Nanobody variants against a Paenibacillus transglycosylase

The target is a transglycosylase from Paenibacillus, possibly a single domain of the full protein. Its site combines a helical surface with neighboring strands and loops, and the binder is a nanobody of 119 residues. Every structure and binding outcome described here is computed rather than measured.

Target sequence: MSNPQTTTCDAGCNQQFTVDQFTTERIGNGVDKIYFACTHCNHKYAAFYSDIGVRRLQAKIRRVQQKFANPHADHAKAARQETEIQQQIKERMDALRLKVEGEGGLNG

Starting nanobody sequence: EVQLVESGGGLVQAGGSLRLSCAASGFSVSAYDMGWYRQAPGKQRVVVASISSGGSTNYPDSVKGRFTISRDNAKNTVYLQMNSLKPEDTAVYYCAKIGYGYFGLPDHWGQGTQVTVSS

In silico complex, binder last:
């Protein structure tokens, strides 16, 4: 049971709308755009971009998180690893956003 | 599995204080942005405090100066200190884990803890 967030369509119709699901769009060169849209005017808001590198890091962080359920694992080390991988995910997603939005998309 | 469990809510008179706790499991609170939200009857759930993975905090004007979010990494717990409480602070308070790249939106919530401020 989700508890949807309400936001204002600042770049579109200025009405409040609920964000409760995200849509994935393939935009070329192995990059996915994850976005949500205003329920009134359909203006799209990019949440983040993803590629195979992001997905590999996400798989890696999930494996690290599994160590917290293992009483024999070094939890302090796992926590440091989680922090490092989360930073790598952030950096890669930021770089993808700049590439897609800063250079007019993935044009040829 | 990610879990967030809030506690510390209750009935308090106006002008009083409460400290809410959010015990987290399945992830390290230090690796993520964390937030406290509240929802009054008939209203939307709104943010009242956030703390970044780097320790920066943010508050809306309605609670700034009265509410303080903090985190204890050793206990994997996030706190909300609420001072100078007013009847309009009456709400269910929720702890949230914020996933990066979700436009600052929570990806997990706790069950909530009721705070009731009487005049």
């Amino acid at each position: 049971m989700s508890n949807p967030q309400t936001t204002t369509c600042d770049a579109g119709c200025n009405q409040q709308f609920t964000v409760d699901q995200f849509t994935t769009e393939r935009i070329g060169n192995g990059v996915d755009k994850i976005y949500f849209a205003c329920t009134h005017c359909n203006h799209k808001y990019a949440a983040f971009y993803s590629d195979i590198g992001v997905r590999r890091l996400q798989a890696k962080i999930r494996r690290v998180q599994q160590k917290f359920a293992n009483p024999h694992a070094d939890h302090a080390k796992a926590a440091r690893q989680e922090t490092e991988i989360q930073q790598q995910i952030k950096e890669r997603m930021d770089a993808l956003r700049l590439k897609v939005e800063g250079e007019g998309g993935l044009n040829g | 599995e990610v879990q967030l469990v809030e506690s510390g809510g209750g009935l308090v008179q106006a002008g009083g204080s409460l400290r809410l706790s959010c015990a987290a499991s399945g992830f390290s609170v230090s690796a993520y942005d964390m937030g406290w939200y509240r929802q009054a009857p008939g209203k939307q759930r709104v943010v009242v405090a956030s703390i970044s993975s780097g320790g920066s905090t943010n508050y809306p004007d309605s609670v700034k100066g009265r509410f303080t979010i903090s985190r204890d990494n050793a206990k994997n717990t996030v706190y909300l200190q609420m001072n100078s409480l007013k009847p309009e602070d009456t709400a269910v308070y929720y702890c949230a884990k914020i996933g990066y790249g979700y436009f600052g939106l929570p990806d997990h919530w706790g069950q909530g803890t009721q705070v009731t401020v009487s005049s």

Numbering runs sequentially along each chain, with no antibody scheme. In the starting model, the binder's CDR1 loop meets the helical target residues Q65, A79, E82, T83 and Q86. CDR3 stretches from target K90, M93 and D94 across to Q5, V19, F22 and F36, while the framework touches the target's N-terminal segment. Each design makes one replacement in the template, meaning the best design so far, which is initially the starting nanobody.

A31Y, in CDR1, is predicted to impair binding. The alanine rests against target E82 and T83, whereas the tyrosine variant cannot be placed reliably on the target. A large ring may not fit so close to the helix, and alanine stays.

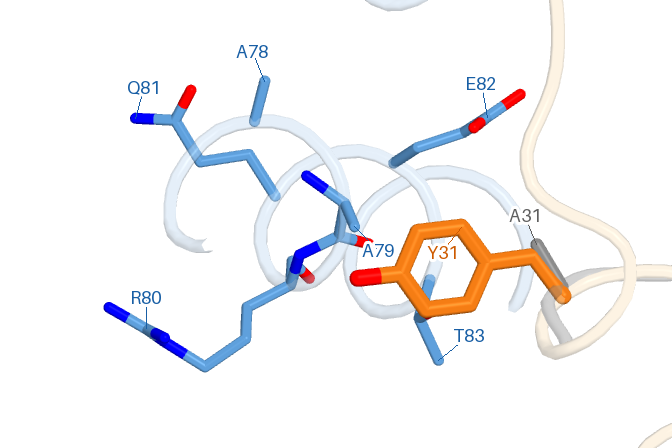
A31Y laid onto the earlier pose near target E82 and T83, with the old side chain gray, the new one orange and target residues blue. Throughout, dashed lines are the polar contacts of just the one model drawn; a bond that most other predictions lack is treated as absent in the text.

F103Y, in CDR3, is predicted to improve binding greatly. Phenylalanine contacts target F36, and tyrosine keeps that contact while also reaching target Y45. The replacement preserves the ring and adds a hydroxyl, but no hydrogen bond appears for it, so the likely benefit is a better fit against these aromatic strand residues. This design becomes the template.

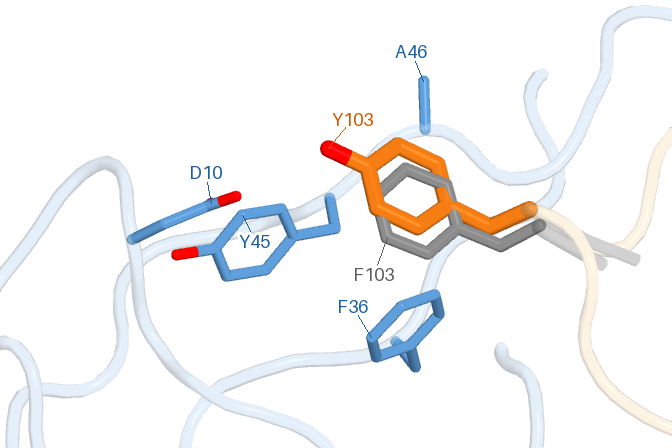
F103Y with target D10, F36, Y45 and A46.

With Y32L in CDR1, predicted binding is severely impaired. The tyrosine hydrogen bonds to target Q65 and E82 and lies against E82 and Q86. Leucine has neither the hydroxyl nor the flat ring, which may be why the variant has no dependable binding arrangement. The template keeps Y32.

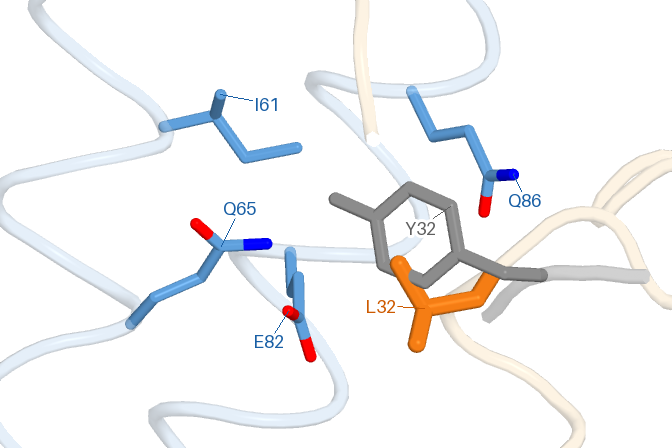
Y32L with target I61, Q65, E82 and Q86.

A31G is also predicted to impair binding sharply. Glycine removes the methyl group that sits against target E82 and T83, and the nanobody's placement becomes uncertain. Lost packing or a more flexible loop could be responsible. Taken with the tyrosine result, this suggests that the position needs a side chain, but a small one.

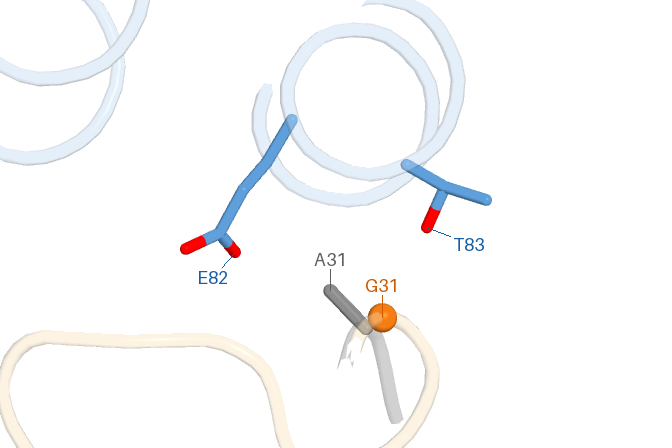
A31G beside target E82 and T83.

In CDR3, L105T is expected to impair binding by a wide margin. The template's leucine touches target Q5, V19 and F36, a largely nonpolar patch on the strands, and no convincing complex emerges with threonine. Being shorter and more polar, threonine probably covers that patch poorly, and leucine is retained.

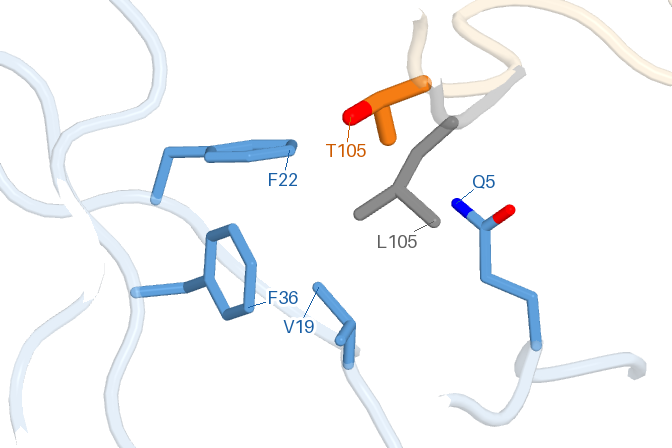
L105T laid onto the earlier pose, with target Q5, V19, F22 and F36.

G101I leaves predicted binding about the same. This CDR3 glycine makes a backbone-to-backbone hydrogen bond with target F48, whereas isoleucine leans against target K90. Its neighbors adjust too: binder Y100 gains contact with target F48 but loses K90 and D94, including the hydrogen bond to D94, and binder Y102 picks up target A47 and R97. The gains and losses appear to cancel, and the template keeps glycine.

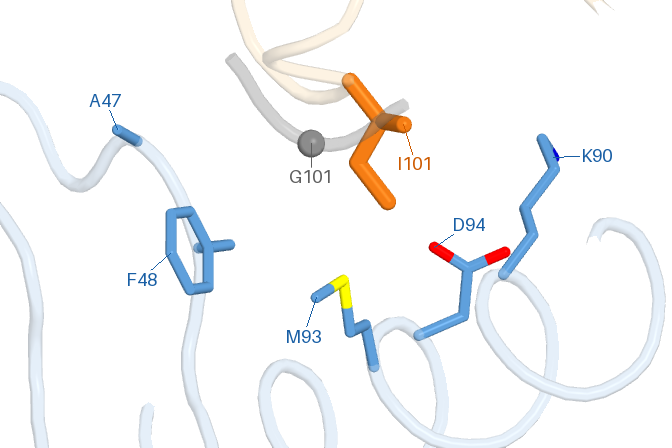
G101I with target A47, F48, K90, M93 and D94.

S30T likewise makes no appreciable difference to predicted binding. Serine and threonine both only graze target T83 from this CDR1 position, so the extra methyl group seems to have little to act on. The replacement is not carried forward.

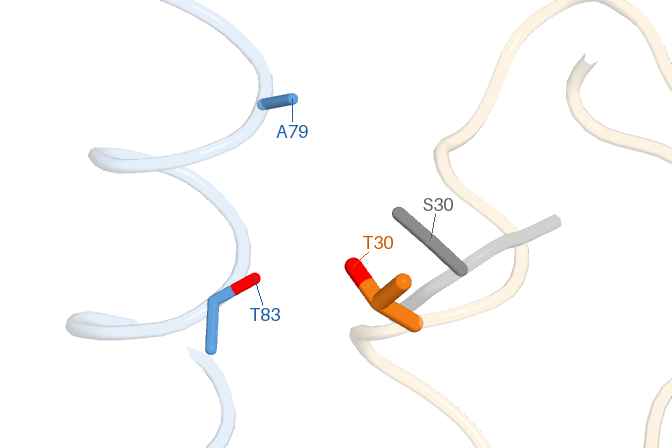
S30T near target A79 and T83.

F27N, also in CDR1, is predicted to impair binding heavily. The phenylalanine has only glancing contact with target Q65, F68 and E82, yet the asparagine variant cannot be positioned with confidence. Those contacts do not explain so large an effect. The ring may support the shape of CDR1, and it stays in the template.

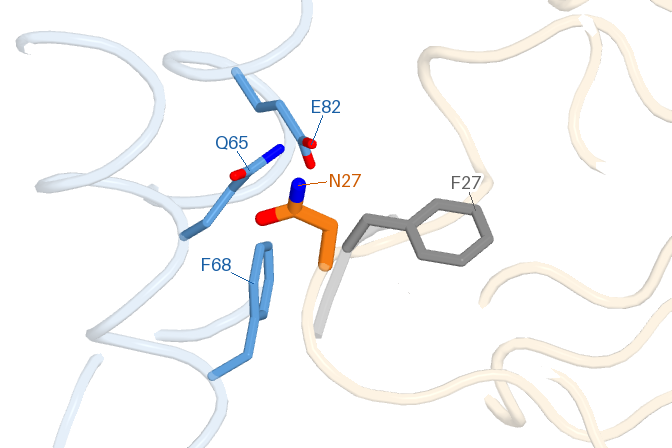
F27N laid onto the earlier pose, with target Q65, F68 and E82.

Predicted binding is essentially unchanged by Y100I in CDR3. Tyrosine lies along target K90, M93 and D94 and hydrogen bonds to D94, while isoleucine contacts target Q86 and I89 instead. Elsewhere, binder Y103 gains target A47 and binder Y32 loses target Q86. The bond to D94 therefore seems dispensable when other packing takes its place. The template is left as it is.

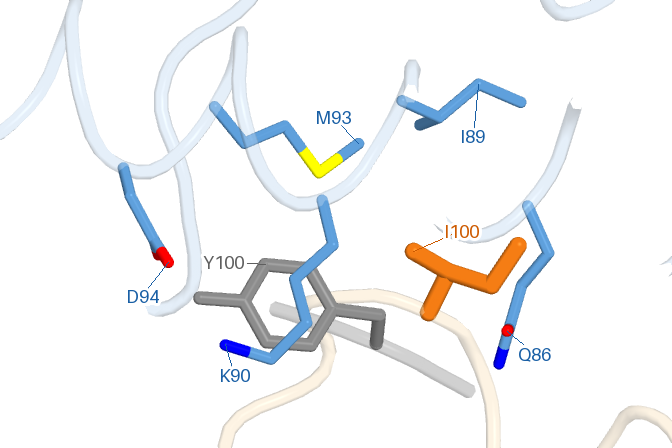
Y100I with target Q86, I89, K90, M93 and D94.

S28P is predicted to impair binding severely. This CDR1 serine touches target A79 and hydrogen bonds through its backbone to target E82, while the proline variant yields no trustworthy complex. Proline lacks a backbone amide hydrogen and restricts the shape of the chain, either of which could disrupt that bond. Serine remains.

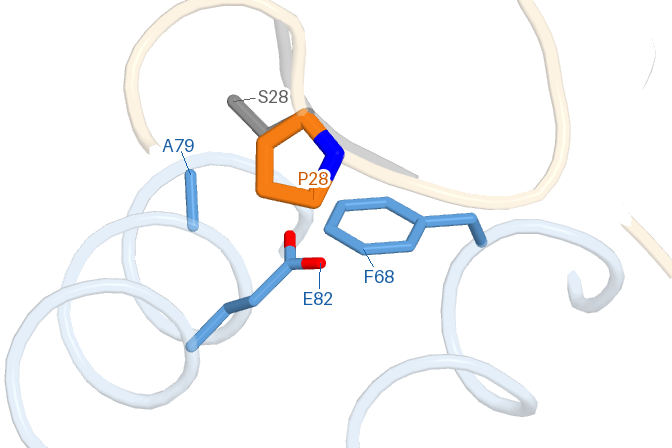
S28P laid onto the earlier pose, with target F68, A79 and E82.

A31H strongly impairs modelled binding. In place of alanine's contacts with target E82 and T83, there is no well-defined placement for the nanobody. Histidine, like tyrosine, probably crowds the helix, while glycine offers too little. Alanine is favored over all three and is kept.

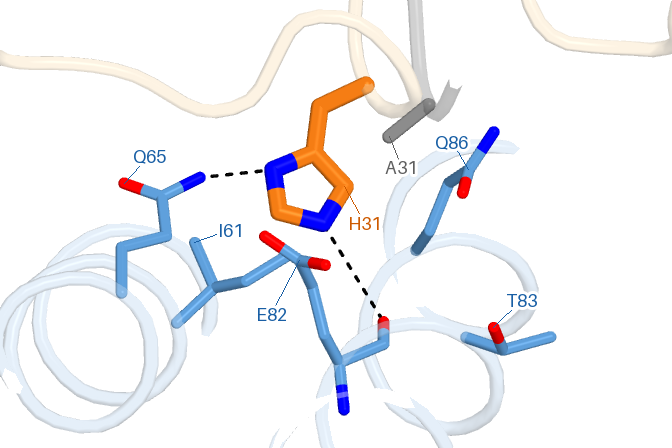
A31H with target I61, Q65, E82, T83 and Q86.

Y100K is expected to impair binding greatly. Tyrosine's contacts with target K90, M93 and D94 give way to an unreliable model of the complex. Although lysine could in principle pair with D94, it would also bring a positive charge near K90 and the nonpolar M93. Since isoleucine is tolerated, the position seems to prefer a hydrophobic side chain, and lysine is not adopted.

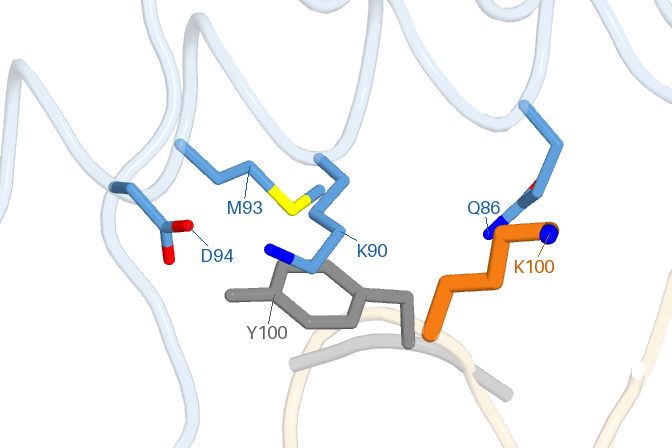
Y100K laid onto the earlier pose, with target Q86, K90, M93 and D94.

Y100W is predicted to improve binding. Tryptophan gives up tyrosine's contacts with target K90 and D94, keeps M93, and reaches Q58, I61, Q86 and I89, with a hydrogen bond to Q86. Its broad ring system plausibly suits the nonpolar side chains of this helical surface while still offering a polar group.

Nearby, binder Y102 leaves target F22, settles against target A47 with a backbone-to-backbone hydrogen bond, and bonds to the backbone of target Y49. Part of the gain may come from this adjustment of the loop. The design, now carrying Y100W/F103Y, becomes the template.

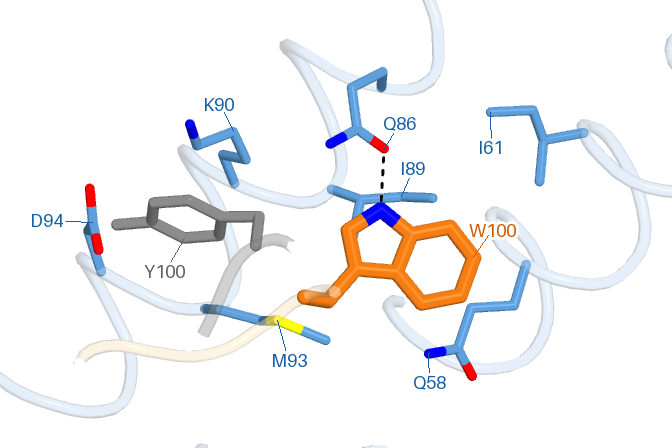
Y100W with target Q58, I61, Q86, I89, K90, M93 and D94.

Against this template, Y103V is predicted to impair binding sharply. Tyrosine contacts target F36, Y45 and A46, but valine finds no consistent partner and the nanobody shifts. Binder R45 loses its packing and hydrogen bond with target N3, and binder W100 loses its bond to target Q86. The ring at position 103 thus appears to steady the wider interface, and it is retained.

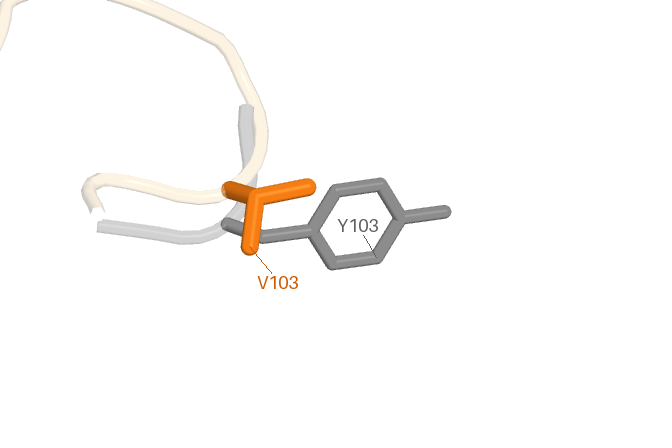
Y103V with the old binder laid onto the new pose and no target residue close enough to be drawn.

Y103E also impairs computed binding by a large margin. Glutamate holds none of tyrosine's contacts with target F36, Y45 and A46, and the nanobody again moves. Binder R45 loses its hydrogen bond to target N3, while binder Y102 loses contact with target F48 and its bond to the backbone of Y49. A flexible, charged side chain seems a poor substitute for a ring on this aromatic patch, so tyrosine stays.

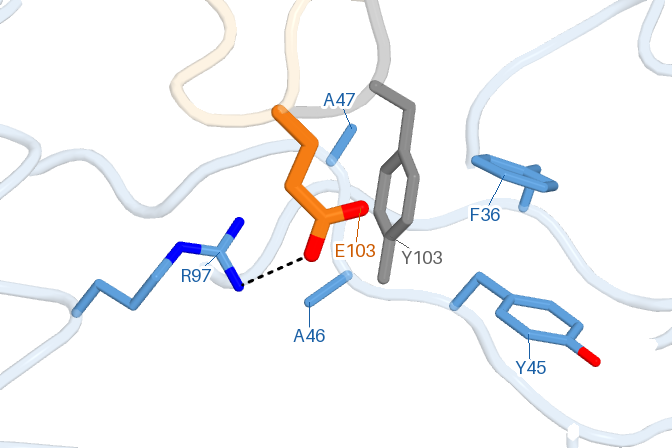
Y103E with target F36, Y45, A46, A47 and R97.

S28D has little effect on predicted binding. Aspartate preserves both the contact with target A79 and the backbone hydrogen bond to target E82. Set beside the proline result, this suggests that the backbone matters more here than the side chain. The template keeps serine.

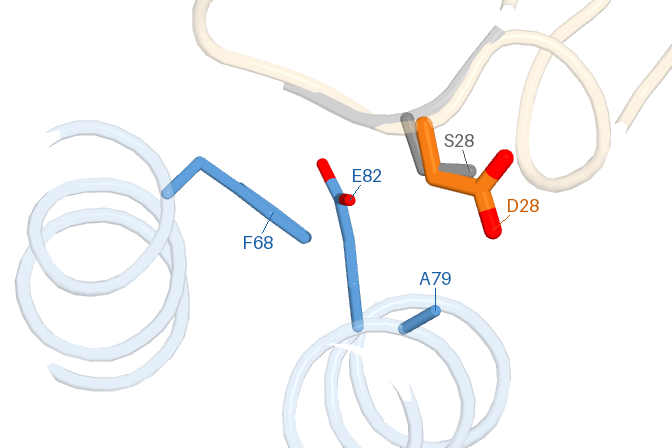
S28D with target F68, A79 and E82.

The best design overall is Y100W/F103Y. It is predicted to bind far better than the starting nanobody, with moderate confidence in the modelled interface.

Final nanobody sequence: EVQLVESGGGLVQAGGSLRLSCAASGFSVSAYDMGWYRQAPGKQRVVVASISSGGSTNYPDSVKGRFTISRDNAKNTVYLQMNSLKPEDTAVYYCAKIGWGYYGLPDHWGQGTQVTVSS

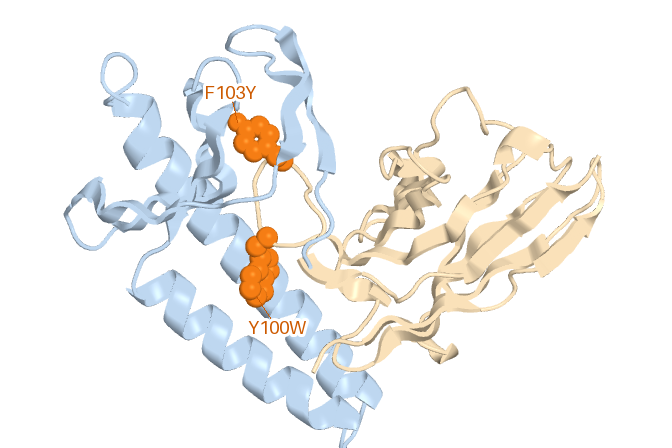
The whole final complex, with the target pale blue, the binder pale orange and the Y100W/F103Y side chains as orange spheres.

For this target, the predictions favor an aromatic CDR3 that spans the helices and strands. Binder position 100 does best with tryptophan against target I61, I89 and M93, with tyrosine and isoleucine behind it. Position 103 does best with tyrosine against target F36, Y45 and A46, and position 105 favors leucine beside target Q5 and F36. Binder Y102 hydrogen bonds to the target backbone at A47, Y49 and M93, and framework residues Q44, R45 and W109 meet target T6 or N3, although none of these binder positions is tested by replacement.

In CDR1, the predictions favor tyrosine at 32 for hydrogen bonds to target Q65 and E82, a small alanine at 31, phenylalanine at 27, and a backbone at 28 that can bond to target E82. There is room for aspartate at 28, threonine at 30 or, in CDR3, isoleucine at 101, without a clear gain. The models argue against asparagine at 27, proline at 28, glycine or a bulky ring at 31, leucine at 32, lysine at 100, threonine at 105, and giving up the aromatic ring at 103.